# Redesigning a nanobody against an Alicyclobacillus glutaredoxin family protein

The target is a glutaredoxin family protein from Alicyclobacillus, and the binder is a nanobody (VHH). Every structure below was computed, and each verdict on binding comes from a prediction of interface quality, with nothing measured.

Target sequence: MAKVKVYASSTCVYCRKAKEFLKQNEVDYEEVDVMTEIGKHELEKLGFNVVPILLIDDQVIRGFNKVAIQEALHLDMTTP

Starting nanobody: EVQLVESGGGLVQAGGSLRLSCVASGITSLSGPMAWYRQPPGNERDWVATISDRRTTYADSVKGRFTVSRDNAKNTLYLQMNSLEPEDTATYYCWDFFNNIWGQGTLVTVSS

The two are predicted to dock like this:
Amino acid sequence: MAKVKVYASSTCVYCRKAKEFLKQNEVDYEEVDVMTEIGKHELEKLGFNVVPILLIDDQVIRGFNKVAIQEALHLDMTTP
Amino acid sequence: EVQLVESGGGLVQAGGSLRLSCVASGITSLSGPMAWYRQPPGNERDWVATISDRRTTYADSVKGRFTVSRDNAKNTLYLQMNSLEPEDTATYYCWDFFNNIWGQGTLVTVSS
């Protein structure tokens, strides 16, 4: 359904929280490790020097912003 | 499969202008983050510009001369290149951050 890509590092607490949040909501995502040369290059060319960064469909979300992530994923659509 | 196809390259004199296009073939939308790169002859591929829903950014060497834009109705990414210089000679590629794909490239040659 939604395409999700997460720019993260292994030492980043909020990156771990963001990934756990996505897993808890059964959201598949691609992870980009910014400790690699390729991952660092991509992050910089998106215009950032901090992690996590989430690409959700056409949106770029800076940091673990739960409200923004929920809205971008349409998670509020699960309300019975 | 998703493919990106660049077009609009050619031979232009220094000081001239050229507009490149990048179209996704198939079902892919170009509404997510996208970039332009270029590869000068005999050199590595260099970043030129990025467009996303948050910002548009440019390499210093092209800032003020190049403008990236897109037309969601036509599923097309554009690179408007003005005040071209011989060092702008390169094969230009579009890049899709989500799908990790490159186009085949379009050659731009700027003569003095």
């Amino acid at each position: 359904m939604a395409k999700v890509k997460v720019y993260a590092s292994s030492t980043c607490v909020y990156c771990r929280k963001a990934k756990e949040f996505l897993k808890q909501n059964e959201v598949d995502y691609e992870e980009v490790d910014v400790m690699t040369e390729i991952g660092k290059h991509e992050l910089e060319k998106l215009g950032f020097n901090v992690v996590p960064i989430l690409l959700i469909d056409d949106q770029v979300i800076r940091g673990f912003n739960k409200v923004a992530i929920q809205e971008a994923l349409h998670l509020d659509m699960t309300t019975p | 499969e998703v493919q990106l196809v660049e077009s609009g390259g050619g031979l232009v004199q220094a000081g001239g202008s050229l507009r490149l296009s990048c179209v996704a073939s198939g079902i892919t939308s170009l509404s997510g983050p996208m970039a332009w790169y270029r590869q000068p002859p005999g050199n590595e591929r260099d970043w030129v510009a990025t467009i996303s829903d948050r910002r548009t950014t440019y390499a210093d060497s092209v800032k003020g001369r190049f403008t990236v834009s897109r037309d969601n109705a036509k599923n097309t990414l554009y690179l408007q290149m003005n005040s071209l210089e011989p060092e702008d000679t390169a094969t230009y590629y579009c890049w899709d951050f989500f799908n990790n794909i490159w186009g085949q490239g379009t050659l731009v040659t700027v003569s003095s």

The site spans helical target residues H41, E42, K45 and L46, strand residues V4, K5, Y7, L55 and V60, and loop residues K3, D57 and D58. It therefore mixes hydrophobic side chains with charged ones. Numbering runs sequentially along each chain, without an antibody scheme.

In the starting model, the nanobody's CDR1 residue P33 sat against target L46, L55 and V60. Framework residues Y37 and W47 met target H41 and K45, respectively. CDR2 made hydrogen bonds to the target backbone, while CDR3 contributed F97, F98 and N100. All edits are to the nanobody, and each design was built on and compared with the working design, meaning the best one up to that point.

## Design 1: N100R

N100R, in CDR3, ranked lower than the starting design. The asparagine had hydrogen bonded to target K5 and E30, whereas the arginine variant could not be placed on the target with confidence. Arginine might seem a natural partner for E30, but it also brings a long, positive side chain toward K5, which may have been the problem. N100 stayed.

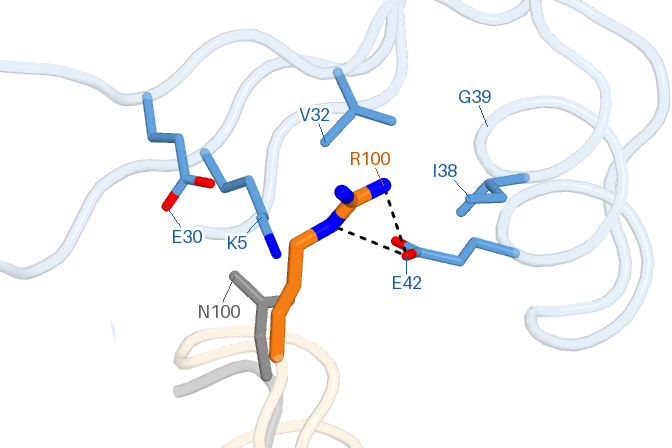
N100R near target K5, E30 and E42, with the old side chain in gray, the new one in orange and target residues in blue. Only one of the repeated predictions is pictured each time, with dashes for its possible hydrogen bonds; a bond that most other predictions lack is treated as absent in the text.

## Design 2: F98L

F98L, also in CDR3, was predicted to stabilize the complex by a wide margin. Phenylalanine had lain against target K3, V4, K5, L55, I56 and D57. Leucine kept K3, V4, L55 and D57 while giving up the others. A smaller, flexible hydrophobic side chain plausibly settled into this spot more comfortably than a rigid ring, even though it touched less of the target. This became the working design.

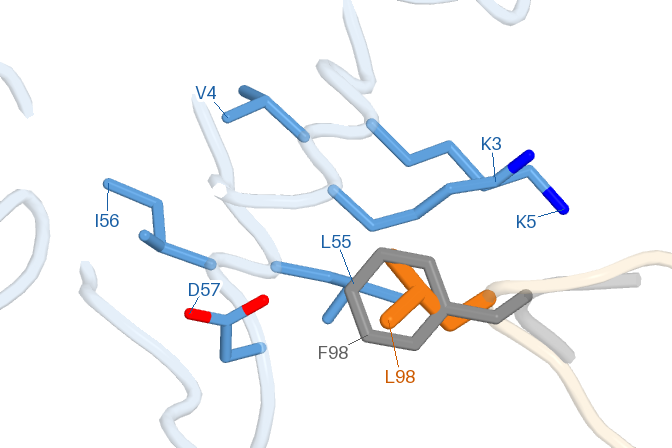
F98L among target K3, V4, K5, L55, I56 and D57.

## Design 3: D53W

With D53W in CDR2, the design ranked lower. The aspartate had made a hydrogen bond to the backbone of target V60, and tryptophan only grazed that residue. The large ring apparently found no packing to make up for the lost polar contact, so the edit was dropped.

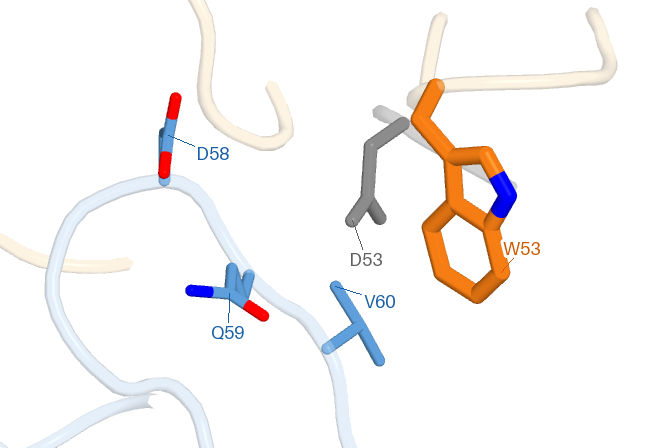
D53W beside target D58, Q59 and V60.

## Design 4: P33W

The CDR1 edit P33W was predicted to destabilize the complex severely. Proline had rested on the hydrophobic patch formed by target L46, L55 and V60, and with tryptophan there was no reliable binding pose. A hydrophobic patch does not necessarily have room for a big ring, and replacing proline also removes a restraint on the loop backbone. P33 was retained.

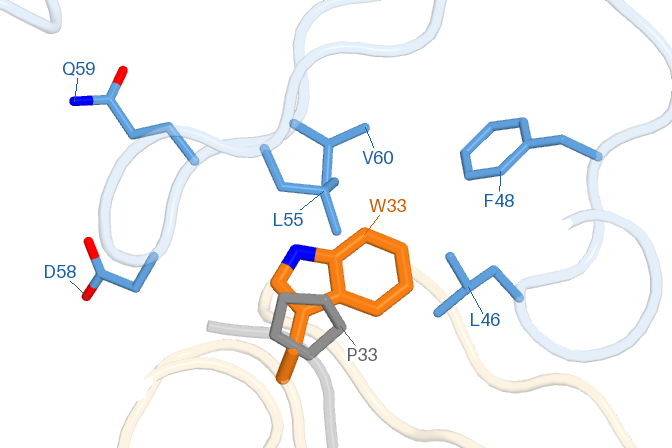
P33W with target L46, F48, L55 and V60 among the surrounding residues.

## Design 5: R54G

R54G, in CDR2, left the ranking about where it was. Arginine had packed against target V60 and hydrogen bonded to its backbone, while glycine made no consistent contact. Elsewhere, nanobody S31 gained a hydrogen bond to target D58, and nanobody R55 lost its bond to the backbone of target G47. Either these changes offset one another or the arginine had contributed little. The working design kept R54.

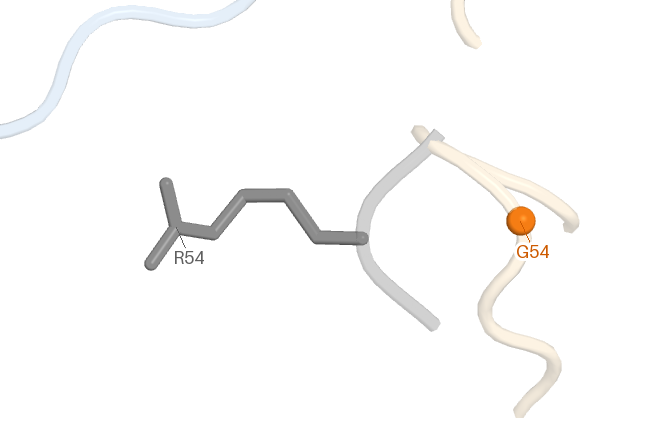
R54G, with the old binder laid onto the new pose and no target residue close enough to be drawn.

## Design 6: D53V

Putting valine at CDR2 position 53, D53V, gave a design that ranked lower. The hydrogen bond to the target V60 backbone disappeared, leaving only a light touch on target D58. Since a small hydrophobic residue and a large one had both lost ground here, missing polarity seemed a likelier cause than size. D53 stayed.

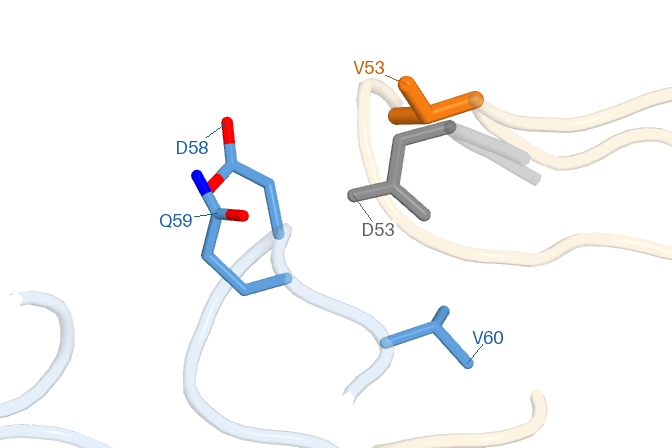
D53V next to target D58, Q59 and V60.

## Design 7: N100G

N100G in CDR3 ranked higher. Asparagine's hydrogen bonds to target K5 and E30 were lost, and glycine only brushed K5, so the contacts alone do not explain the gain. Glycine may have let the loop adopt a more comfortable shape or relieved crowding, which would also fit the poorer result with arginine. The working design now carried F98L/N100G.

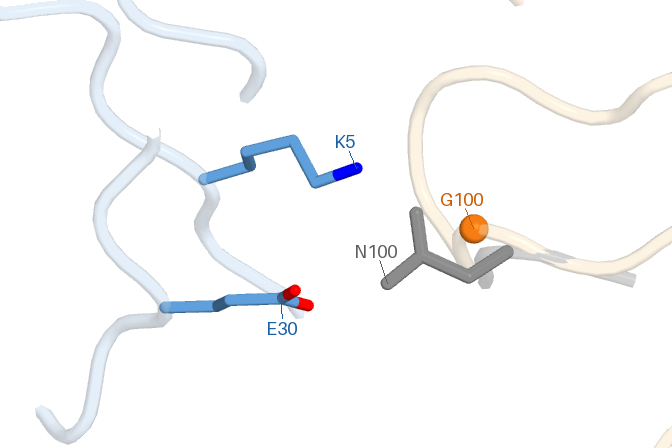
N100G near target K5 and E30.

## Design 8: P33L

P33L, in CDR1, ranked far lower. Proline's packing on target L46, L55 and V60 gave way to a complex that could not be modelled confidently. Leucine is chemically well matched to those residues and much smaller than tryptophan, so this suggested that proline's compact shape or its hold on the backbone mattered beyond hydrophobicity. The edit was discarded.

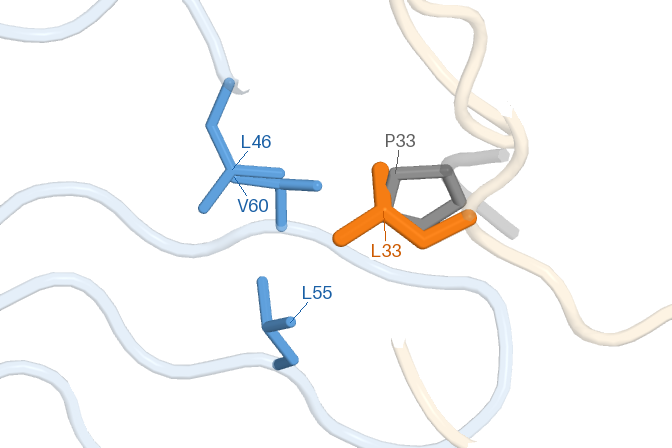
P33L facing target L46, L55 and V60.

## Design 9: D53S/R55H

The CDR2 pair D53S/R55H made no appreciable difference to the ranking. In the current working design, D53 only skimmed target D58, and serine similarly skimmed D58 and V60. R55 had hydrogen bonded to the backbone of target G47, while histidine lightly touched L46 and G47. Meanwhile, nanobody R54 picked up packing on target F48 and V60, which may have compensated. The separate effects of the edits could not be resolved, and neither was kept.

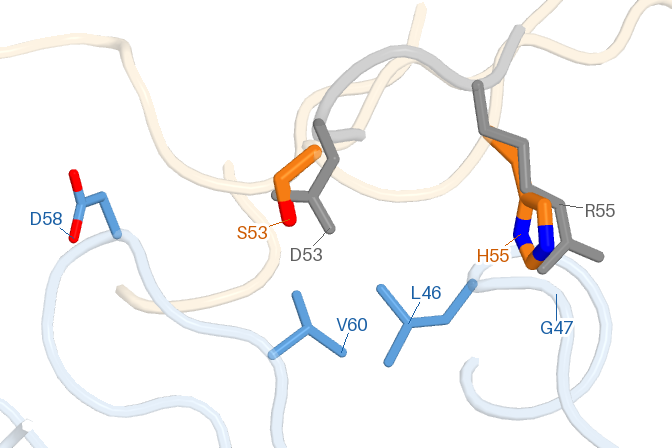
D53S/R55H with target L46, G47, D58 and V60.

## Design 10: L98I

L98I in CDR3 was predicted to destabilize the complex. Isoleucine still packed on target K3, L55 and D57, but it lost leucine's contact with V4. The two isomers are similarly hydrophobic, which points to shape: isoleucine branches closer to the backbone and probably filled the space less well. L98 remained.

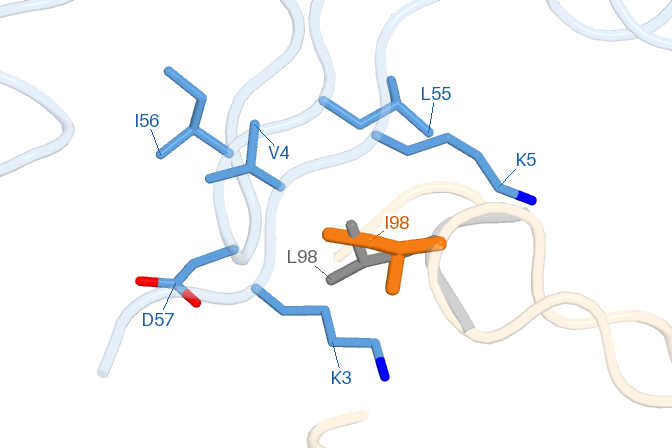
L98I among target K3, V4, K5, L55, I56 and D57.

## Design 11: L98N

The design with L98N, at the same CDR3 position, ranked much lower. Where leucine had packed on target K3, V4, L55 and D57, asparagine yielded no trustworthy pose. Its outline resembles leucine's, but a polar amide is costly to bury against V4 and L55. Despite the charged neighbors, this spot appeared to need a hydrocarbon side chain, and leucine stayed.

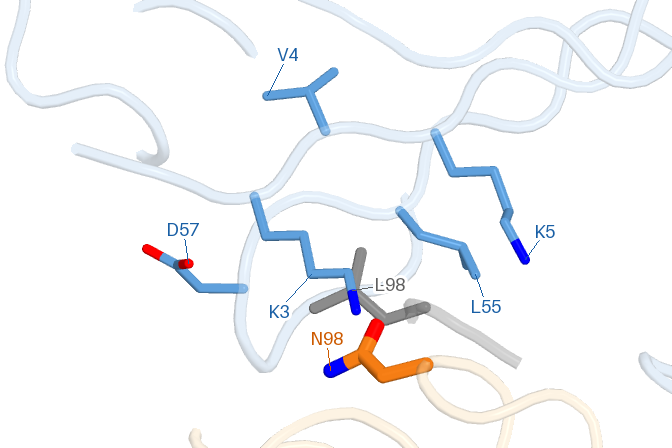
L98N with target K3, V4, K5, L55 and D57.

## Design 12: T50F

A large destabilization of the complex was predicted for T50F in CDR2. Threonine had hydrogen bonded to the backbone of target K45, and the phenylalanine variant had no convincing docked position. The edit removed a hydroxyl and added considerable bulk close to the target helix, either of which could have been responsible. It was not carried forward.

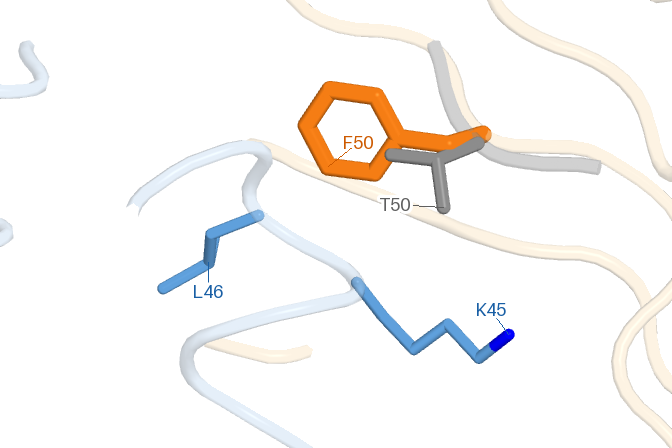
T50F beside target K45 and L46.

## Design 13: G32Y/F97V

G32Y/F97V, spanning CDR1 and CDR3, ranked far below the working design. G32 had only grazed target D58, while F97 had packed on target E42, K45 and L46 and made a backbone hydrogen bond to K5. The variant's pose was too uncertain to read new contacts from. Valine could have left a gap along the helix, or tyrosine could have crowded CDR1, but the pair did not show which. Both were dropped.

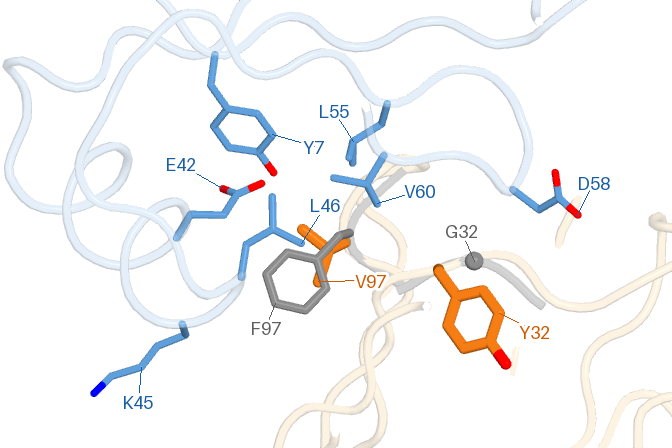
G32Y/F97V laid onto the earlier design's pose, with target residues including E42, K45, L46 and D58.

## Design 14: P33I/W95R

Combining CDR1 and CDR3 edits in P33I/W95R was predicted to destabilize the complex greatly. P33 had packed on target L46, L55 and V60, and W95 had just reached target E42. No dependable pose emerged afterward. Losing proline had been enough for a large drop in earlier designs, so this result said little about whether arginine could pair with E42. The working design was unchanged.

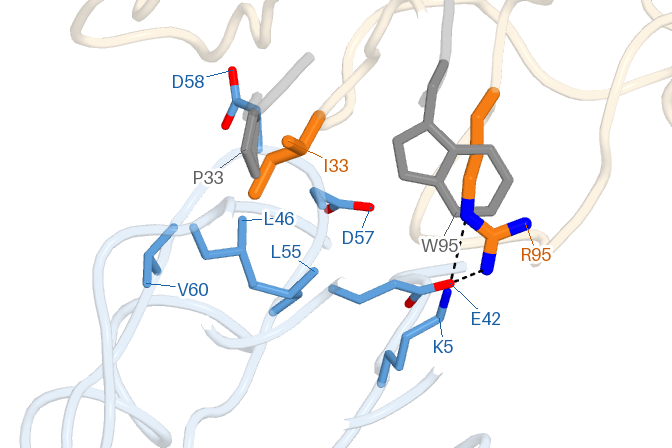
P33I/W95R with target residues including E42, L46, L55 and V60.

## Design 15: S31G

S31G in CDR1 ranked about level with the working design. Serine had hydrogen bonded to target D58, whereas glycine made only slight contact with it. That bond was evidently worth little, perhaps because water can satisfy such groups about as well. S31 stayed for this round.

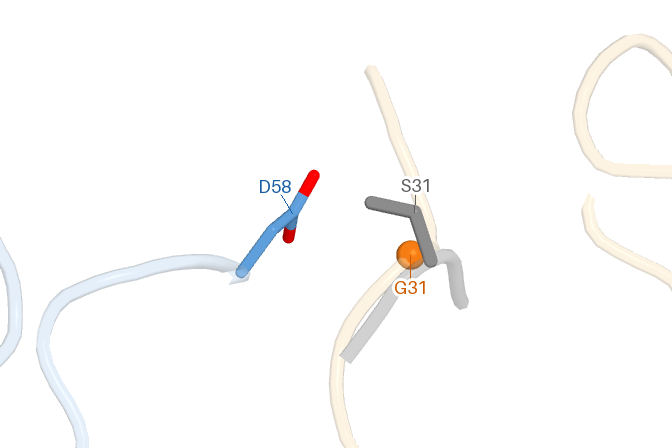
S31G next to target D58.

## Design 16: S31A/R54G

S31A/R54G, in CDR1 and CDR2, was predicted to stabilize the complex. Alanine packed against target D58 in place of serine's hydrogen bond. Position 54 had no persistent target contact either before or after the edit.

A small methyl group resting on D58 is a plausible source of the gain, especially as R54G had been neutral alone. However, that test came before N100G, and S31A was never tried by itself, so the credit belongs to the pair. Both edits joined the working design.

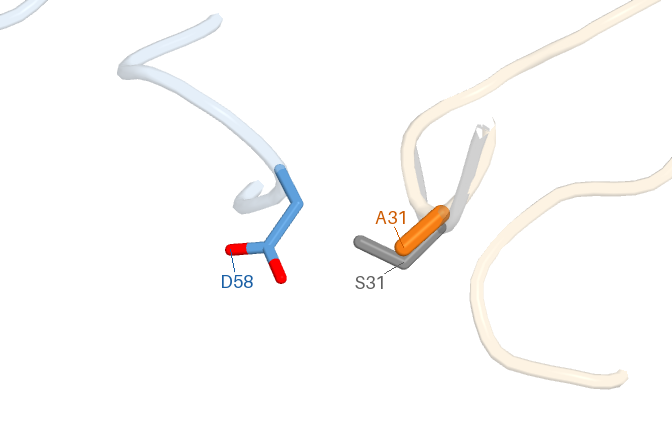
The S31A edit beside target D58.

## Design 17: G32A

Adding a methyl group in CDR1 with G32A left the design ranked lower. Glycine had lightly touched target D58, and alanine made equally marginal contact with D57 and D58. These contacts offer no clear explanation. The turn before P33 may need a backbone shape that glycine adopts more easily, so G32 was kept.

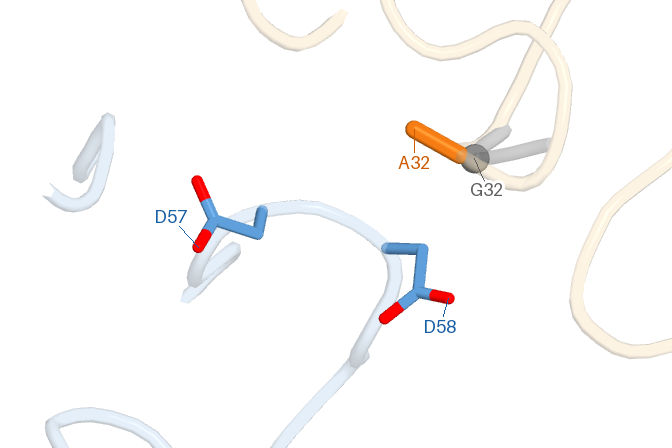
G32A near target D57 and D58.

## Design 18: P33H/L98E

P33H/L98E, in CDR1 and CDR3, ranked very much lower. Proline had packed on target L46 and V60, and leucine on K3, V4, L55 and D57, but the variant could not be positioned reliably. Both edits put polar groups against hydrophobic surface, and the glutamate would also bring negative charge near target D57. Either might have been enough, and neither was adopted.

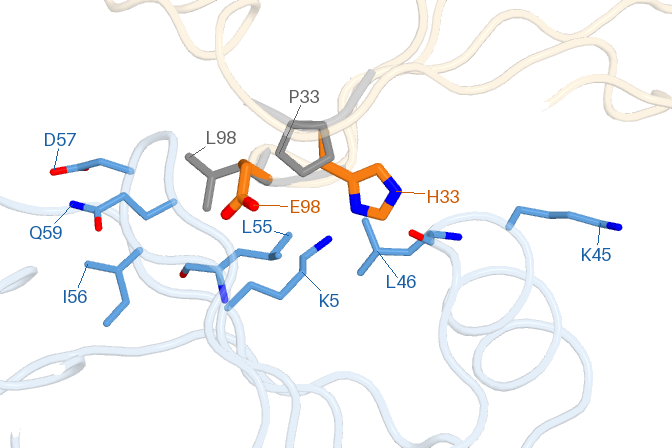
P33H/L98E laid onto the earlier design's pose, with target residues including K5, L46, L55 and D57.

## Design 19: S52H

The prediction for S52H in CDR2 was that it destabilized the complex. Serine had made only glancing contact with target V60. Histidine packed on F48 and V60 and hydrogen bonded to the backbone of L46, so the new contacts do not account for the decline. Fitting the ring in may have strained the loop or partly buried a polar group. S52 stayed.

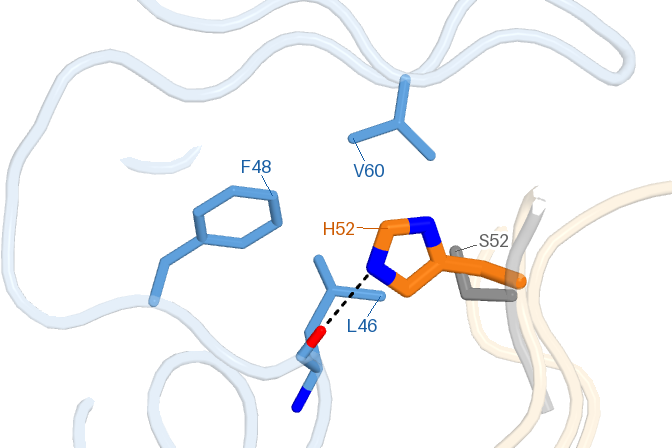
S52H with target L46, F48 and V60.

## The best design and what the target favors

The best overall was design 16, carrying S31A/R54G/F98L/N100G. It ranked far higher than the starting nanobody, and its interface was predicted with confidence.

Final nanobody: EVQLVESGGGLVQAGGSLRLSCVASGITSLAGPMAWYRQPPGNERDWVATISDGRTTYADSVKGRFTVSRDNAKNTLYLQMNSLEPEDTATYYCWDFLNGIWGQGTLVTVSS

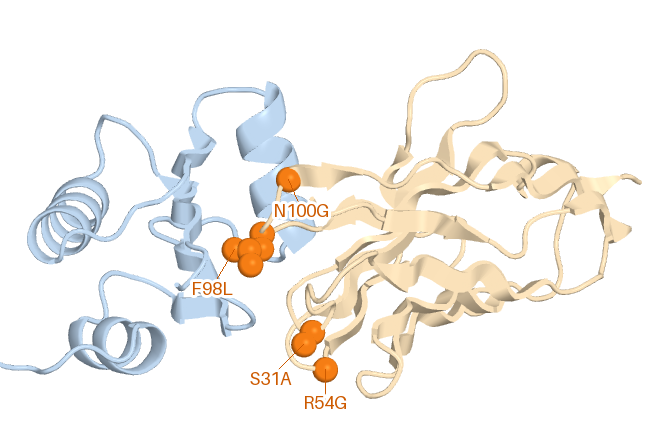
The whole final complex, with the target in pale blue, the nanobody in pale orange and side chains that differ from the start as orange spheres.

The predictions favor compact, well-fitted hydrophobic contacts on this target. Nanobody position 98 did best with leucine against target K3, V4, L55 and D57, ahead of phenylalanine, isoleucine and asparagine. Position 33 favored proline against target L46 and V60, and every design that replaced it ranked far lower. Position 50 favored threonine, hydrogen bonded to the target K45 backbone, over an aromatic ring.

The modelled interface also rested on nanobody F97 along target E42, K45 and L46, with its backbone bonded to K5, and on framework Y37 and W47 against target H41 and K45. These are sensible aromatics to preserve, although F97 was changed only in a pair and the other two were never varied.

Around that core, the predictions favor small residues: glycine at 32 and 100, serine at 52, and alanine at 31 together with glycine at 54. They argue against bulk at 33, 50 and 52, hydrophobic replacements for D53, arginine at 100 and polar side chains at 98. They also give little reason to chase hydrogen bonds to the target's charged side chains, since those made by S31 and N100 were both given up as predicted binding improved.